# Minibinder mutations against a Caballeronia nucleotidyltransferase family protein

The target was a nucleotidyltransferase family protein, possibly a single domain, from unclassified Caballeronia.

Target: MPETLRLKPSSALEAHRDDIRRIVAAHHAANVRVFGSALRGEDSQTSGIDILVDALPGATRLDLGAIQVELEELLGVRVDVLTS

Starting minibinder: NNLSKEEIEGILRKIYAKEIKELVKKILKLPEASEKDKEEAEKMLEEVLKDKSITAKELLKNVKTLQFVLDDILGEEERKEKIRKAKEIEKLLQ

The predicted pose of the binder on its target:
């Protein structure tokens, strides 16, 4: 048996919606938006999730890094975090 | 003979703290790094050295976060292009 059931990126996002918002808010960002191939059918299982956030005043490159690392841990897939 | 969970935790904390020191030194040497990047990296290192209650798991997150910062500084043009494409896609979805 595989180690775990692997969720599609879209299913992982739905399952963890509140935790995603909490993590993003904890690191001085807001307005989480998902885009890219995972939700449009252009991706393979090896593709990650592209997330765009709005940086709030005082947000740093370290904040973006923390969001990405924590979301990857939460979701179990690669996450690319970008600011608008 | 066998290491306890607490002993393994302590070993991991030392390894990750050392990795954090090395990553911060790399960021400080980068001419591409802004003053803010350097200040924030130094602040994280200072917190890691002062707060012995930080878990090995959290230190590992700090290692990965610093690796993101280093990679993002070095790939700034690629990041800007990625952001531009994301905004174009967002505009089309409206």
């Amino acid at each position: 048996m595989p180690e775990t059931l692997r969720l599609k990126p879209s299913s992982a996002l739905e399952a963890h919606r509140d935790d995603i918002r909490r993590i993003v808010a904890a690191h001085h960002a807001a307005n989480v938006r998902v885009f890219g191939s995972a939700l449009r059918g252009e991706d393979s299982q090896t593709s990650g999730i592209d997330i765009l956030v709005d940086a709030l005043p005082g947000a740093t490159r370290l904040d973006l890094g923390a969001i990405q690392v924590e979301l990857e841990e939460l979701l179990g897939v690669r996450v690319d975090v970008l600011t608008s | 003979n066998n290491l306890s969970k607490e002993e393994i935790e302590g070993i991991l904390r030392k390894i990750y703290a050392k990795e954090i020191k090395e990553l911060v030194k790399k960021i400080l040497k980068l001419p591409e790094a802004s003053e803010k990047d350097k200040e924030e990296a130094e602040k994280m290192l200072e917190e890691v050295l002062k707060d012995k209650s930080i878990t090995a798991k959290e230190l590992l997150k700090n290692v990965k976060t610093l690796q993101f910062v280093l990679d993002d500084i070095l790939g700034e043009e690629e990041r800007k292009e990625k952001i531009r494409k994301a905004k174009e896609i967002e505009k089309l979805l409206q």

All structures and binding effects here were computational predictions, not measurements.

## Around target Val69 and Arg61

In the first round, the binder substitutions Ile8 to Arg and Thr65 to Ile enhanced predicted affinity and were carried forward. Position 8 made no steady contact either way. In helix 3, Ile65 kept threonine's contacts with target Leu62 and Gly65 and added Ala66 and Val69, so a greasier side chain plausibly suited this nonpolar patch. Binder Lys61 also switched its salt bridge from target Glu73 to Glu70.

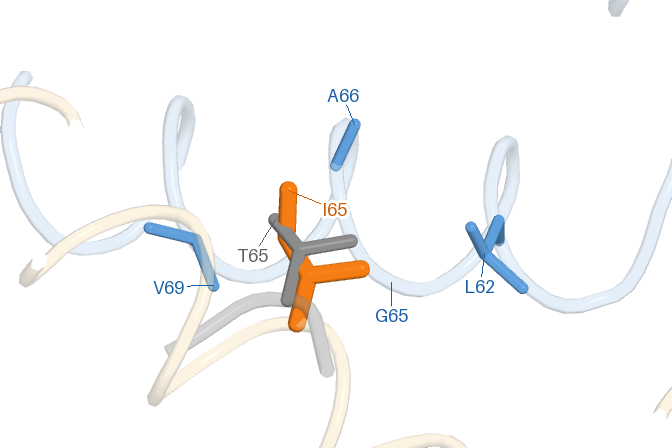
Binder Thr65 to Ile beside target Leu62, Gly65, Ala66 and Val69, with the old side chain gray, the new one orange and the target blue. Only one of the repeated predictions is pictured each time, with dashes for its possible hydrogen bonds; the discussion ignores those that don't recur across predictions.

According to the prediction, the variant with Lys64 to Ile and Lys87 to Gln bound worse than the parent sequence. Ile64 still lay against target Val69, but binder Ile65 lost that contact. Position 87 only grazed target Leu52 before and after.

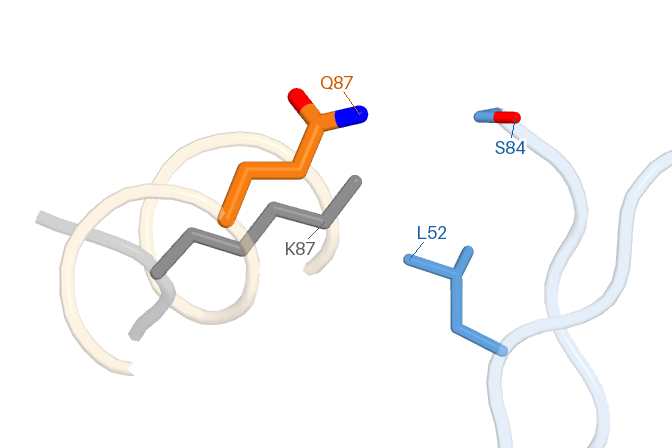
Binder Lys87 to Gln near target Leu52 and Ser84.

With Asp72 to Gln and Leu93 to Phe, modelled binding was diminished. Neutral Gln72 gave up aspartate's salt bridge to target Arg61, the likely cost. In the binder's tail loop, Phe93 reached target Leu13, Arg17, Val32 and Val34, where leucine had made no steady contact.

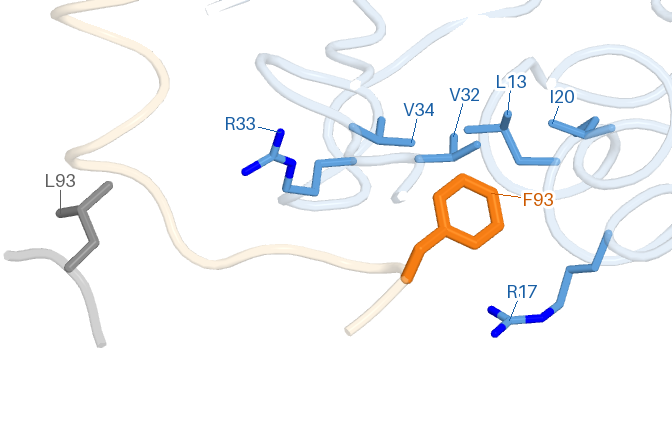
Binder Leu93 to Phe among target Leu13, Arg17, Val32 and Val34.

Tighter binding was computed for Ile73 to Thr with Gln94 to Asn, and both joined the parent sequence. Thr73 only brushed target Arg61, which isoleucine had leaned on, and position 94 stayed free. Binder Asp37 gained a hydrogen bond to that arginine's backbone, but packing was lost elsewhere, leaving no clear explanation.

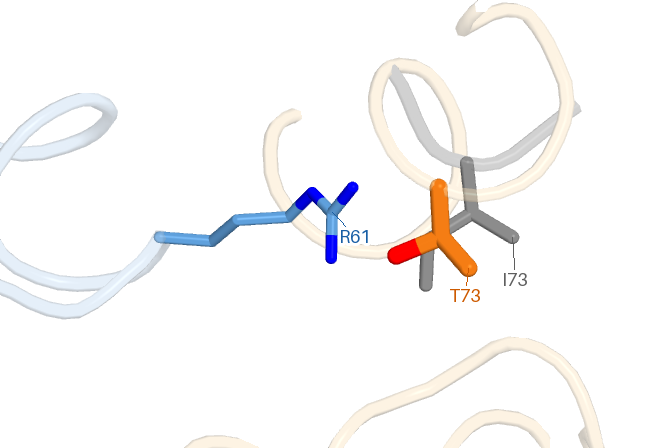
Binder Ile73 to Thr beside target Arg61.

## The patch by target Phe35 and Leu82

After Ile83 to Phe and Leu93 to Thr, predicted binding was on par with the parent sequence. Ile83 had touched target Leu52, Leu82 and Thr83, whereas the ring kept only Leu52. Thr93 largely gave up leucine's hold on target Leu39 and Arg40. Neither mutation was kept.

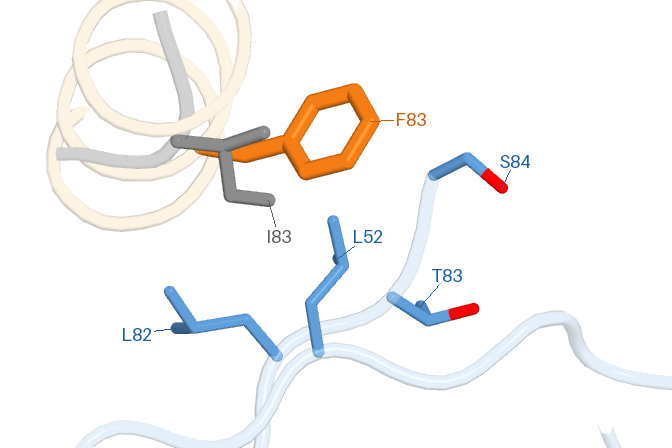
Binder Ile83 to Phe near target Leu52, Leu82 and Thr83.

Introduced together, Ala86 to Met and Glu90 to Gly conserved predicted affinity and were set aside. Methionine extended alanine's contact with target Phe35 to Asp50 and Leu82, suggesting room for a longer side chain. Position 90 skimmed target Phe35 either way.

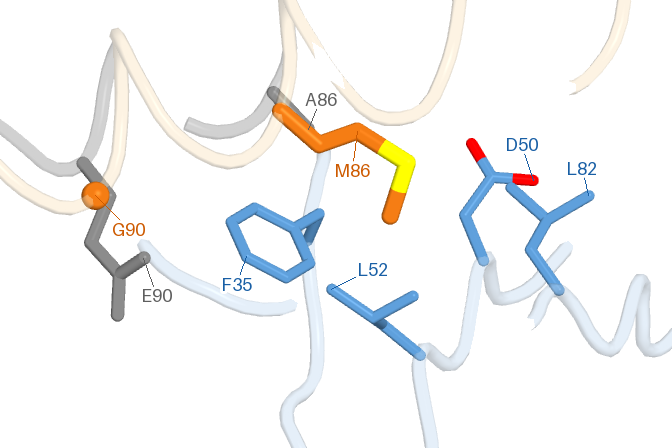
Binder Ala86 to Met and Glu90 to Gly by target Phe35, Asp50 and Leu82.

The Lys64 to Pro and Ala86 to Gly substitutions reduced predicted affinity. Pro64 still met target Val69, but Gly86 lost target Phe35. Proline and glycine both tend to destabilize helices, so either could have unsettled helix 3.

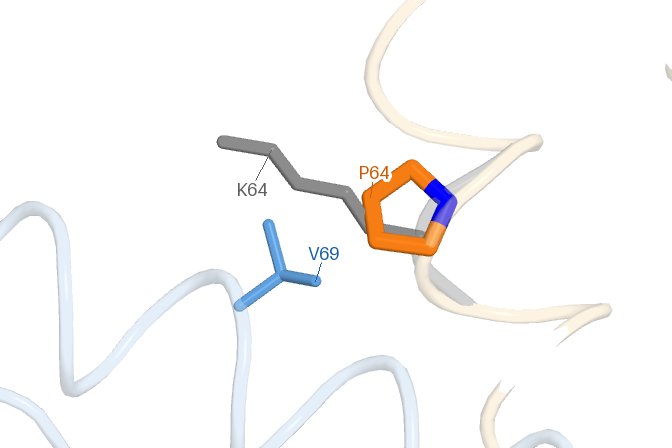
Binder Lys64 to Pro against target Val69.

The variant with Glu40 to Asp and Ile83 to Met was predicted to bind worse than the parent sequence. In helix 2, Asp40 kept target Leu62 and added a hydrogen bond to Thr60. Met83 retained isoleucine's partners and reached target Ser84. These added contacts did not explain the drop.

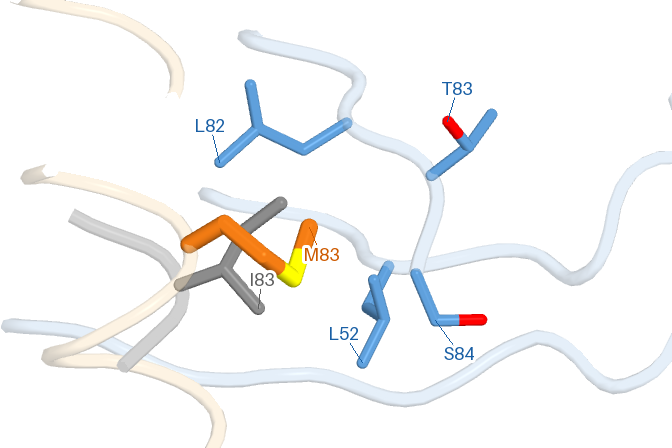
Binder Ile83 to Met with target Leu52, Leu82, Thr83 and Ser84.

With Glu19 to Gln and Ile83 to Ala, modelled binding was enhanced, and both mutations were retained. Position 19 stayed off the interface. Ala83 touched only target Leu82, while binder Arg79 gained a salt bridge to target Asp80 and binder Thr73 settled against target Arg61. Less bulk may have let the helix seat better, though alanine was never tested alone.

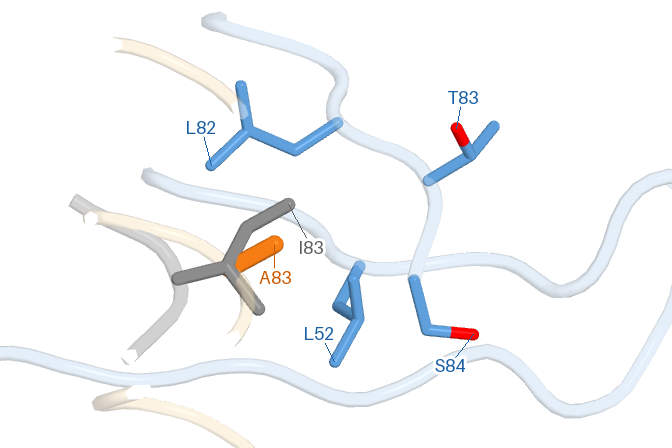
Binder Ile83 to Ala near target Leu52, Leu82 and Thr83.

## Between target Arg61 and Asp80

Much weaker binding was computed for Lys57 to Arg with Phe68 to Arg. Arg57 lost lysine's salt bridge to target Glu73. Phe68 had covered target Leu64, Gly65 and Gln68. Arginine there abandoned Leu64, instead pairing with target Asp80 and hydrogen bonding to Gln68 and the Val81 backbone. Binder Asp72 also lost target Arg61. The new polar bonds apparently could not offset these losses.

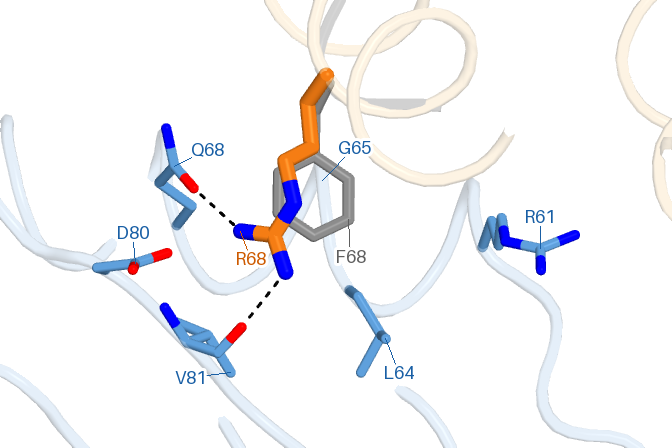
Binder Phe68 to Arg among target Leu64, Gln68, Asp80 and Val81.

Predicted binding after Asp72 to Glu and Arg79 to His was worse than that of the parent sequence. Glu72 kept the charge but lost the salt bridge to target Arg61, suggesting that length mattered too. The shorter, mostly neutral His79 stayed on target Leu82 but lost arginine's bonds to Asp80 and the Val81 backbone.

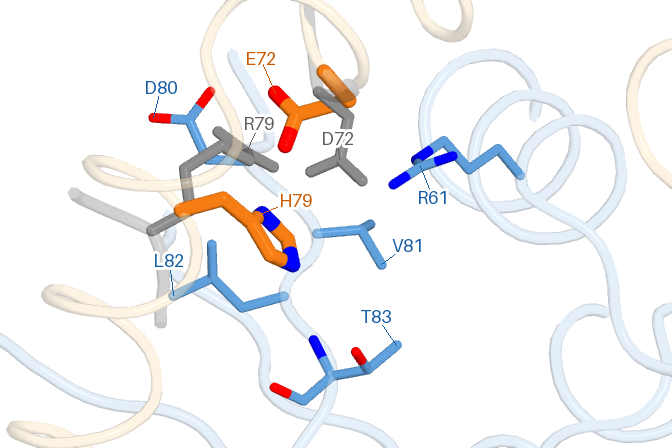
Binder Asp72 to Glu and Arg79 to His near target Arg61, Asp80, Val81 and Leu82.

## The binder's tail and the adjoining helix

Introduced into the binder, Lys85 to Arg and Leu93 to Ser left predicted affinity about the same and were not kept. Position 85 had no steady partner. In the current parent sequence, Leu93 lay on target Arg17, Ile20 and Val32, with a backbone hydrogen bond to Val32. Serine lost all of this, so the tail seemed to contribute little.

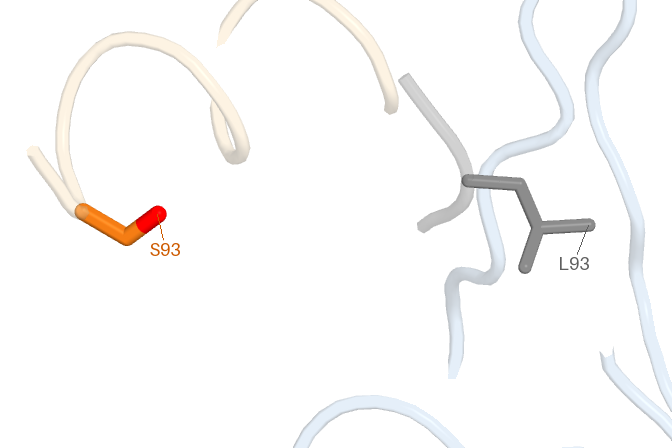
Binder Leu93 to Ser, with no target residue near enough to draw.

The Lys91 to Asp and Leu93 to Phe substitutions were neutral for predicted affinity and were dropped. Where lysine had hardly made contact, Asp91 rested on target Arg33 and hydrogen bonded to the Val34 backbone. Phe93 traded leucine's site for target Leu13 and a hydrogen bond with Arg17. Its tolerance here pointed further to Gln72 as the trouble in round three.

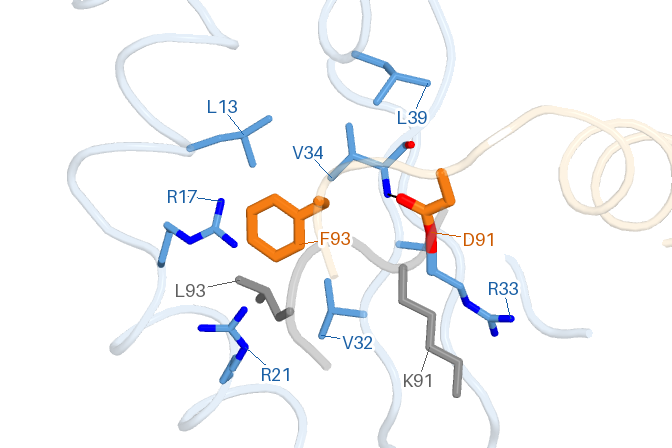
Binder Lys91 to Asp and Leu93 to Phe near target Leu13, Arg17, Arg33 and Val34.

According to the prediction, the variant with Thr73 to Glu and Lys82 to Arg bound far worse than the parent sequence. Glu73 formed no salt bridge with target Arg61 and scarcely touched it. Binder Lys82 had bridged target Asp50 and Asp80 while lying across Phe35 and Leu82. Arginine only grazed Leu82, perhaps because its broad tip fitted poorly.

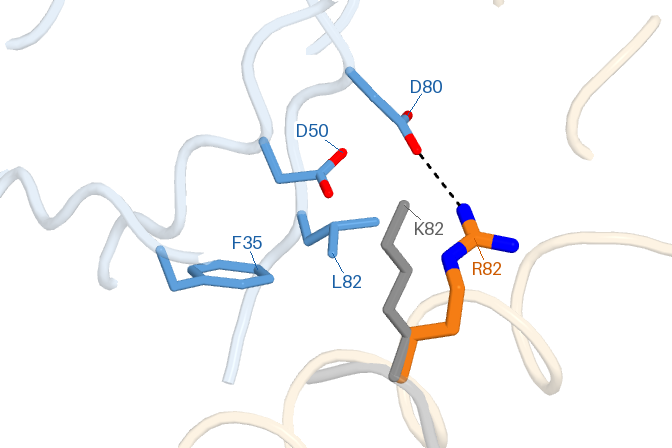
Binder Lys82 to Arg by target Phe35, Asp50, Asp80 and Leu82.

With Lys82 to Tyr and Leu92 to Phe, modelled binding was preserved, and the parent sequence stood. Tyrosine kept target Phe35 and Leu82 and hydrogen bonded to Asp50, which may have made up for the lost salt bridges, including that of binder Arg79. Phe92 rested on target Arg33 as leucine had.

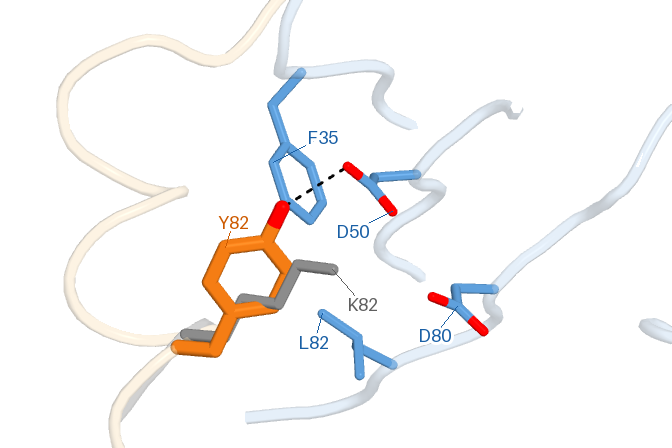
Binder Lys82 to Tyr by target Phe35, Asp50, Asp80 and Leu82.

Essentially unaltered binding was computed for Leu66 to Ile with Glu90 to His, so neither was adopted. Position 66 remained at the fringe of target Leu62. His90 leaned on target Arg33, which glutamate had only brushed, while binder Thr73 slipped off target Arg61.

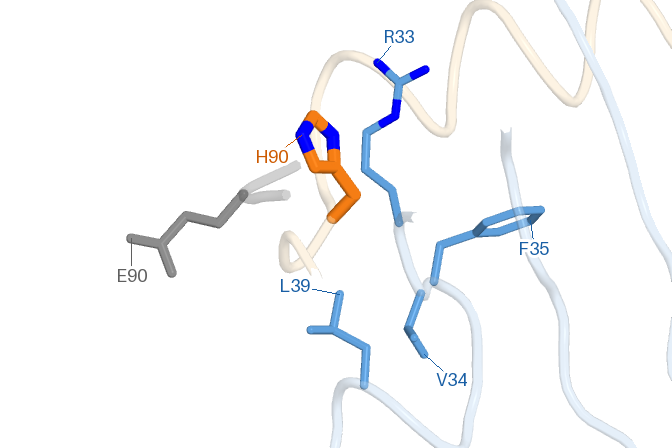
Binder Glu90 to His near target Arg33, Val34 and Phe35.

## What this target wants

The best design came from round nine and carried Arg8, Gln19, Ile65, Thr73, Ala83 and Asn94. It was predicted to bind far better than the starting minibinder, with a confidently modelled interface.

Best design: NNLSKEEREGILRKIYAKQIKELVKKILKLPEASEKDKEEAEKMLEEVLKDKSITAKELLKNVKILQFVLDDTLGEEERKEKARKAKEIEKLLN

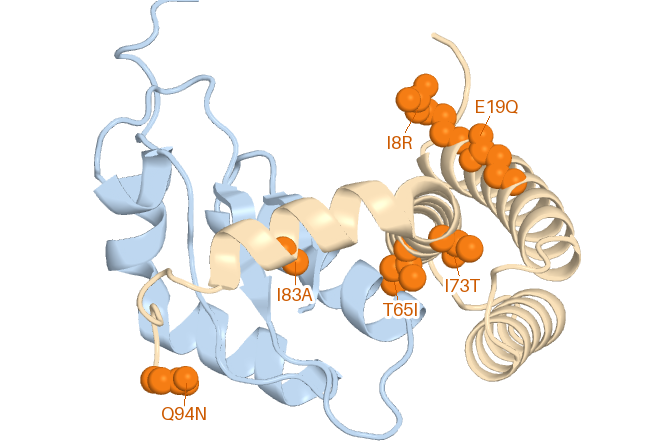
The final complex, with the target pale blue, the binder pale orange and the mutated side chains as orange spheres.

Because mutations came in pairs, individual preferences remain inferences. The predictions favored a hydrophobic center on helix 3, with binder Ile65, Phe68 and Val69 covering target Leu62, Leu64 and Gly65. Around it they favored matched charges: binder Asp37, Asp72 and Glu76 at target Arg61, binder Lys57 and Lys61 at target Glu73 and Glu70, and binder Arg79 at target Asp80. Binder position 82 suited lysine or tyrosine, both able to cover target Phe35 and bond to Asp50. Small residues did best at binder positions 73 and 83, and the tail tolerated varied replacements.

The predictions argued against replacing binder Asp72, Arg79 or Lys64, putting proline or glycine into helix 3, and above all the pairings of Arg57 with Arg68 and Glu73 with Arg82 in the binder.